User: How does a nanobody grip a stretch of helix that carries both positive and negative charges, with hydrophobic side chains on the strand next door? That is the problem posed by this site on a bacterial macro domain-containing protein.

Target: MDALAHGCNCAGAMGRGIAVEFKRRWPQMYEEYRARCRSGELTLGKVFPWQTEDRWIYNLGTQAHWRTRAELTAVVSSVELMLTHAAEHGVRSIAMPRIAAGLGGLEWHDVEAAIAPAVAAHEITVVVYQLP

Starting nanobody: QVKLQQSGGGLVQPGGSLRLSCAASESISGIYIMGWYRQAPGNQRELVATIFSDGDTDYADSVKGRFTISRDNAKNTVYLQMNNLEPGDTAVYYCNLTLLGSDYNRIVYWGQGTQVTVSS

The predicted pose of the binder on its target:
Amino acid sequence: MDALAHGCNCAGAMGRGIAVEFKRRWPQMYEEYRARCRSGELTLGKVFPWQTEDRWIYNLGTQAHWRTRAELTAVVSSVELMLTHAAEHGVRSIAMPRIAAGLGGLEWHDVEAAIAPAVAAHEITVVVYQLP
Amino acid sequence: QVKLQQSGGGLVQPGGSLRLSCAASESISGIYIMGWYRQAPGNQRELVATIFSDGDTDYADSVKGRFTISRDNAKNTVYLQMNNLEPGDTAVYYCNLTLLGSDYNRIVYWGQGTQVTVSS
């Protein structure tokens, strides 16, 4: 995959769910994410892109805080910004979990339906995976 | 533009202490991250300790309780106080400065590296 994506809060913590793996694998990305949350740059509906040696990582601002529910409008906006950035940087495939579901508290079918128009508008393959 | 001049380091026995310094060539304003990385022979460079522009700090689990990062704003210098050193702390230590700009832009500077050797 040319890129990976995941949902994150805008308060600067990656201590639960799939975000723990992203923090463990890319600690420098986590430090910048934390700094940009605290400065107010990474907010609901925005995306923080991070370039590694072989792929992009997209941090989607889907929750205001780790103790709040994900917001569907923020999911849609952040996915659209991700896809726009991806198109500009030659990204052709993105893998992501069922963002905003589970710990984010949204029903996946609602999230999937809400992001489908944005995905359909781009020539980027989005692969949704499910963890056990 | 910004240069990071490191000092300190050297050879020390297990249980000993060292203090590393990293002086920036000019004052740093805005949102930034400063920190220390280390690289032992045969390993990848790893993050050790971080100080943010708002004064918050973070540490790798392997050094918590033994290492302390601090900053002297008047001297544009960050320090790494390393106590109770172990042979596993042997590495080249690199200072890093990351200036955070808008639209997720960044400028990254590295110091020249300082050898720390812990052996009996």

Model: It has to suit both kinds of surface at once. The target's helix presents Glu31 and Glu32 close to Arg34, Arg36 and Arg38, while the strand offers Val47, Phe48, Pro49 and Trp50. Every structure and outcome here is a computed prediction, untested by experiment. Numbering runs sequentially along each chain, with no antibody scheme, and each design is compared with the parent, meaning the best design so far.

User: The binder's Asp58, in CDR2, forms a salt bridge with the target's Arg34 but also lies near the like charge of Glu31. How would D58E change the interaction?

Model: It likely wouldn't change it, so the parent stays. Glu58 only grazes the target's Tyr30, Glu31 and Arg34, while the binder's Asp56 settles against Arg34. The longer acid may give up attraction and repulsion in similar measure.

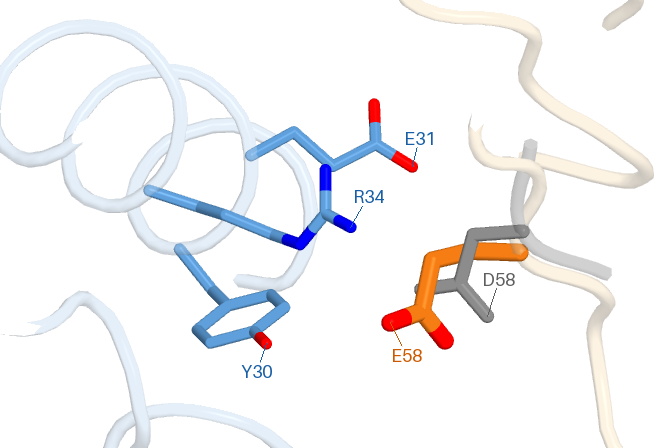
D58E beside target Tyr30, Glu31 and Arg34, with the old side chain gray, the new one orange and target residues blue. Each close-up shows one of several predicted models, with close polar atoms joined by dashes; some don't hold up in repeat predictions, and the text doesn't count them.

User: The binder's Ile33 in CDR1 rests on the target's Glu31, Glu32 and Ala35. Asp56 in CDR2 pairs with Arg34 and Arg38, and Leu100 in CDR3 lies against Glu32 and Arg36. How would you categorise I33M, D56P and L100F together?

Model: As strongly affinity-reducing in the prediction. No reliable bound arrangement emerges. Proline cannot make the aspartate's salt bridges, and the other replacements reshape side chains that fit against the helix, but the blame cannot be divided among them.

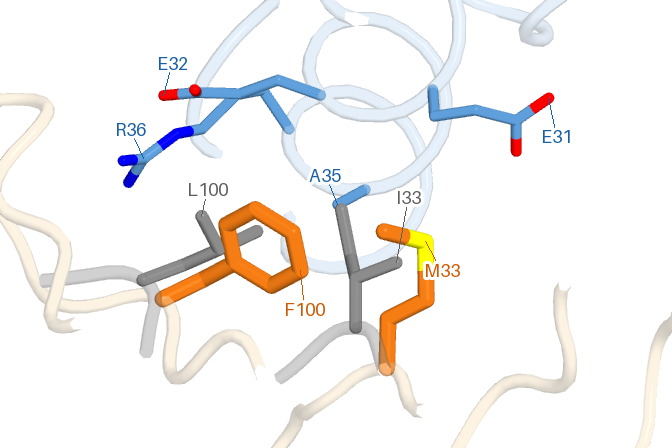
L100F and I33M with target Glu31, Glu32, Ala35 and Arg36.

User: The binder's Tyr104, in CDR3, lies across the target's Arg36, Val47, Phe48 and Pro49. What is the expected outcome of Y104K?

Model: Binding is likely much impaired relative to the parent, and the nanobody can no longer be placed with confidence. Lysine probably lacks the broad face needed to cover this hydrophobic patch, and it would bring a positive charge near Arg36.

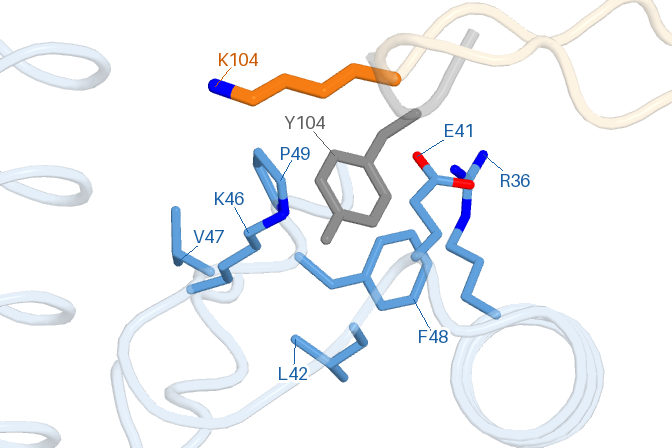
Y104K with target Arg36, Glu41, Leu42, Lys46, Val47, Phe48 and Pro49.

User: The binder's Asp54, in CDR2, just brushes the target's Arg38. Does D54L push affinity up or down?

Model: Sharply down, by prediction, with no dependable complex. So light a contact hardly explains that. The aspartate may attract Arg38 from a distance, or help the CDR2 turn keep its shape.

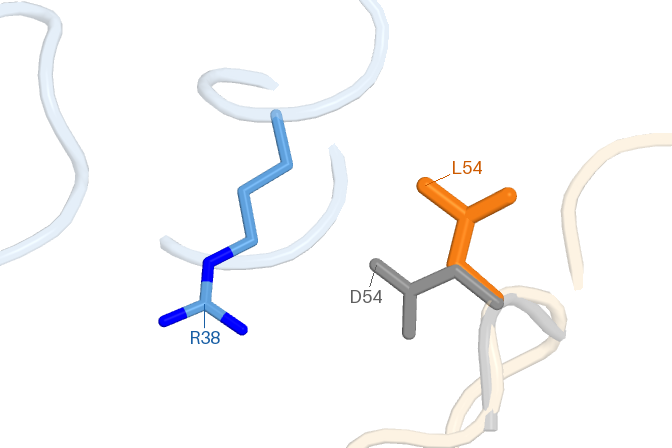
D54L, laid onto the parent's pose, with target Arg38.

User: Back to the binder's Asp58, between the target's Arg34 and Glu31. Is the D58N design worse at binding than the parent?

Model: No, it is predicted to be better, and it becomes the parent. Asn58 gives up the salt bridge and hydrogen-bonds to Glu31. The binder's Phe52 shifts from Glu31 toward Arg38, Trp110 meets the target's Gln28, and Ile31 eases away from Ser39. An amide can donate a hydrogen bond to an acid that aspartate repels, which may be why removing the charge helps where lengthening the side chain does not.

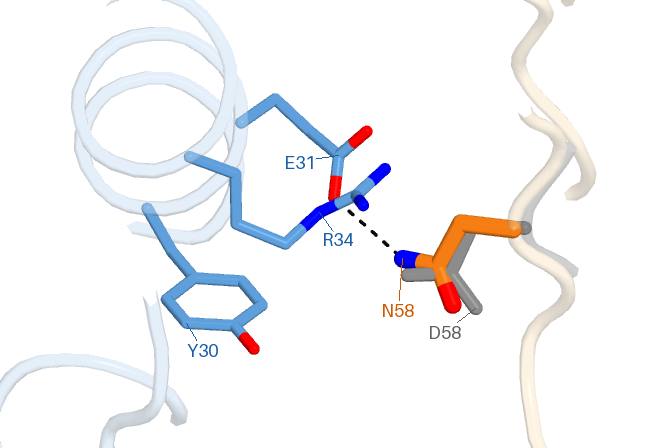
D58N with target Tyr30, Glu31 and Arg34.

User: In this parent, the binder's Thr50 in CDR2 hydrogen-bonds to the target's Glu31. In CDR3, Asn96 skims Gln28, and Leu100 still lies against Glu32 and Arg36. True or false: a design with T50I, N96S and L100I would outperform the parent.

Model: False, it is expected to underperform badly, and its position on the target is uncertain. Isoleucine has no hydroxyl to offer Glu31, and at position 100 it moves the branch closer to the backbone. Either could matter, as could N96S.

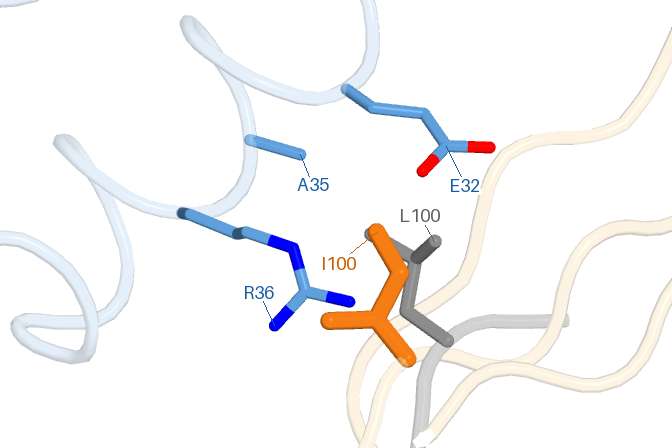
L100I with target Glu32, Ala35 and Arg36.

User: The binder's Ile31, in CDR1, now has only a glancing contact with the target's Ser39. Ile33 sits on Glu31, Glu32 and Ala35, and Leu100 on Glu32 and Arg36. What would I31F, I33L and L100A do to the interaction?

Model: They would weaken it greatly, according to the prediction, which finds no convincing way to dock the design. Alanine could leave a gap over the helix, and the CDR1 replacements could disturb the fit near Ala35 and Ser39, but their effects are not separated.

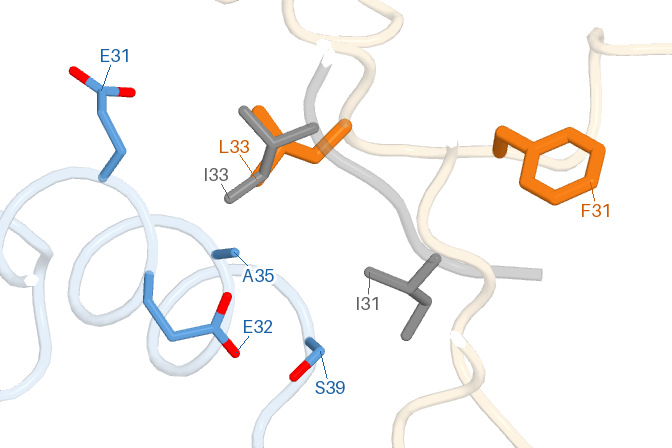
I33L and I31F with target Glu31, Glu32, Ala35 and Ser39.

User: Take the binder's Leu100 alone, spanning the target's Glu32 and Arg36. Is L100V affinity-enhancing, affinity-reducing or affinity-neutral?

Model: Affinity-reducing, as modelled. Val100 keeps the contact with Arg36 but loses Glu32, apparently because it is too short to reach both. Charged residues have hydrocarbon stems, and leucine seems well shaped to lie along these.

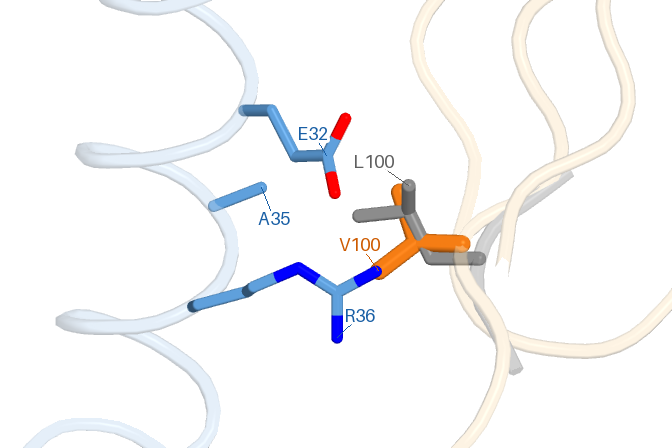
L100V with target Glu32, Ala35 and Arg36.

User: The binder's Arg106, in CDR3, forms a salt bridge with the target's Glu32 and leans on Trp50, though it is also near the positive Arg36. What should I expect from R106E?

Model: Binding that likely falls far below the parent's, with no trustworthy pose. Reversing the charge might suit Arg36, but it would set an acid against Glu32 and remove the long side chain that reaches Trp50. Those costs appear to dominate.

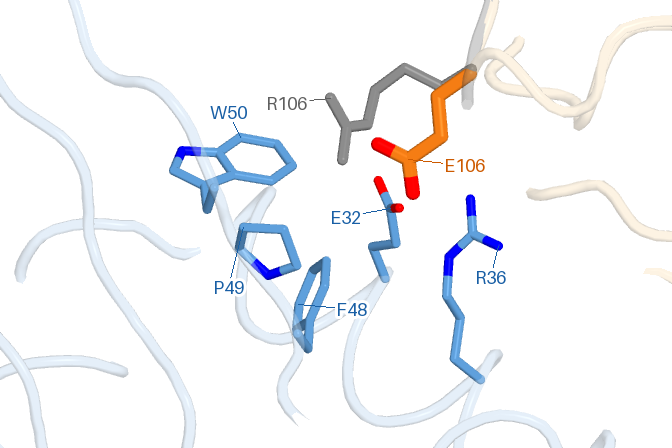
R106E, laid onto the parent's pose, with target Glu32, Arg36, Phe48, Pro49 and Trp50.

User: The binder's Phe52, in CDR2, covers the target's Arg34, Ala35 and Arg38. Which way does F52L move affinity?

Model: Up, in the prediction, and this design is the new parent. Leu52 keeps Arg34 and Ala35 while letting go of Arg38, and the binder's Ile31 regains its contact with Ser39. A smaller hydrophobic side chain may let the loops sit more comfortably against the helix.

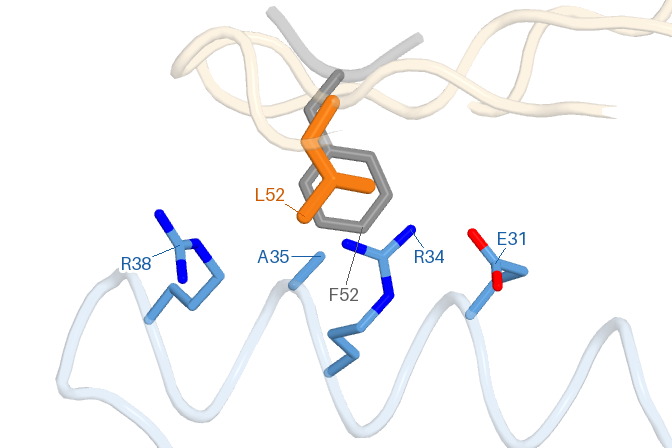
F52L with target Glu31, Arg34, Ala35 and Arg38.

User: In the binder's CDR3, Gly101 makes a backbone hydrogen bond to the target's Arg36. Tyr104 covers Arg36, Val47, Phe48 and Pro49 and hydrogen-bonds to the Val47 backbone, while Val108 has no lasting contact. Is a design with G101L, Y104F and V108E a worse binder than the parent?

Model: No, it is computed to be better, and all three replacements carry forward. Leu101 preserves the backbone bond. Phe104 loses the hydroxyl's bond but keeps the patch and extends to the target's Glu41 and Leu42. Glu108 adds a hydrogen bond to Gln28. Wider ring contact and the new polar bond are both plausible contributors, though neither is tested alone.

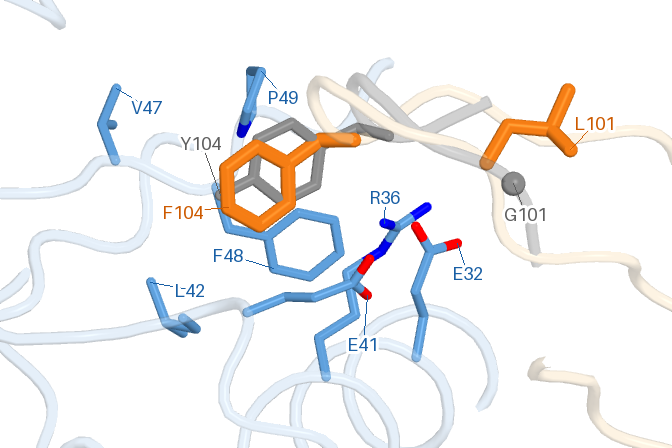
Y104F and G101L with target Glu32, Arg36, Glu41, Leu42, Val47, Phe48 and Pro49.

User: The binder's Leu101 now holds the target's Arg36 through its backbone. True or false: L101I would outperform this parent.

Model: False, the two are predicted to tie, so leucine stays. Ile101 makes the same bond, as glycine does earlier, which suggests that this contact depends little on the side chain.

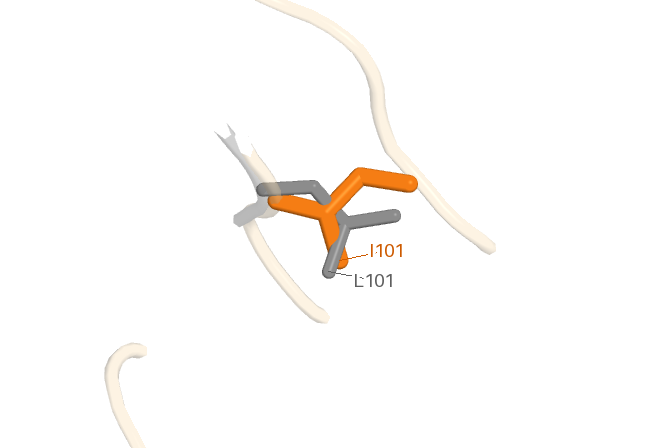
L101I, with no target residue close enough to be drawn.

User: The binder's Thr50 bonds to the target's Glu31, Asp56 pairs with Arg34 and Arg38, and Leu100 touches Glu32 and Arg36. How would T50I, D56S and L100H together change the interaction?

Model: They are expected to weaken it severely, leaving no credible bound structure. The design removes a hydroxyl, a negative charge and an aliphatic contact at once, so the loss cannot be pinned on any one of them.

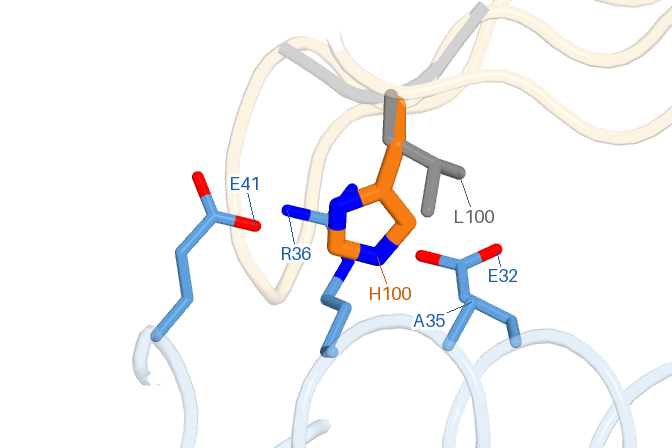
L100H, laid onto the parent's pose, with target Glu32, Ala35, Arg36 and Glu41.

User: The binder's Thr98, in CDR3, makes only faint contact with the target's Gln28. Which category does T98S fall into?

Model: Affinity-neutral, as predicted, and the parent is kept. Ser98 touches Gln28 just as lightly, so threonine's methyl group seems to add little.

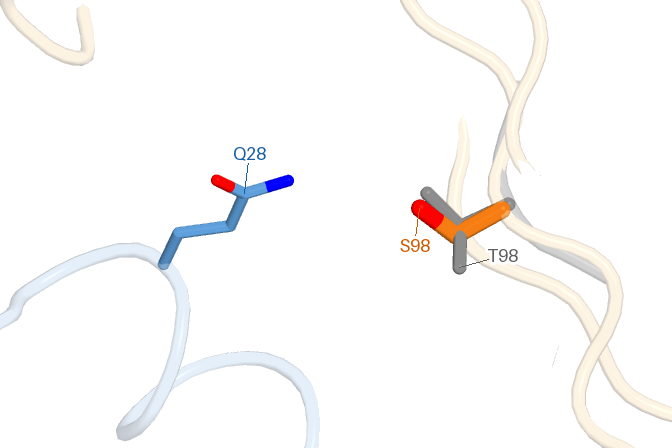
T98S with target Gln28.

User: The binder's Leu52 rests on the target's Arg34 and Ala35. What is the expected outcome of L52E?

Model: Binding is likely far poorer than the parent's, and the placement becomes unreliable. Nearby arginines make an acid look attractive, but phenylalanine and leucine both offer a nonpolar surface to Ala35. Glutamate would probably bury a charge there, close to the binder's own Asp54 and Asp56.

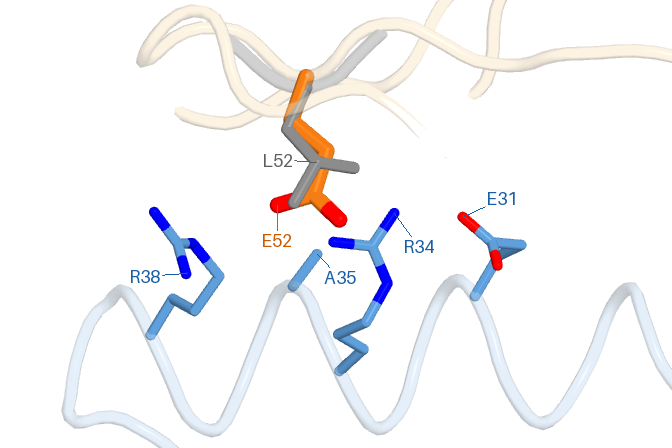
L52E, laid onto the parent's pose, with target Glu31, Arg34, Ala35 and Arg38.

User: Which design is best overall?

Model: The one carrying F52L, D58N, G101L, Y104F and V108E. It is predicted to bind far better than the starting nanobody, with a confidently modelled interface.

Final nanobody: QVKLQQSGGGLVQPGGSLRLSCAASESISGIYIMGWYRQAPGNQRELVATILSDGDTNYADSVKGRFTISRDNAKNTVYLQMNNLEPGDTAVYYCNLTLLLSDFNRIEYWGQGTQVTVSS

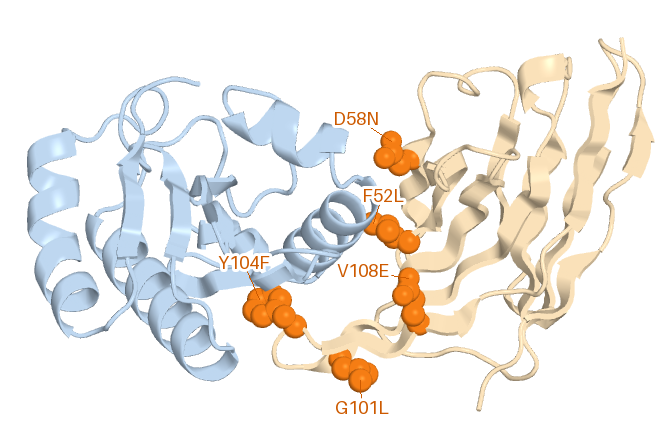
The whole final complex, with the target pale blue, the binder pale orange and side chains that differ from the start as orange spheres.

User: So what does this target want from a binder?

Model: The predictions favor hydrophobic side chains of the right size along the helix, with matched polar partners around them. The binder's Leu52 suits the target's Arg34 and Ala35, and Leu100 spans Glu32 and Arg36. An aromatic ring at binder position 104 covers the patch around Val47, Phe48 and Pro49.

The target's Glu31 is best met by neutral hydrogen-bond donors, here Thr50 and Asn58, and its Glu32 by Arg106. Its Arg34 pairs with Asp56, and its Arg38 with both Asp54 and Asp56. The binder's backbone at 101 and 105 holds Arg36, and Glu108 reaches Gln28. Ile33, Thr50 and Asp56 look worth keeping, though they are only ever replaced in combination, and the case for Glu108 also rests on a combined design.

Binder positions 98 and 101 tolerate conservative replacements. The predictions argue against an acid at 52, 58 or 106, lysine at 104, leucine in place of Asp54, and a shorter side chain at 100.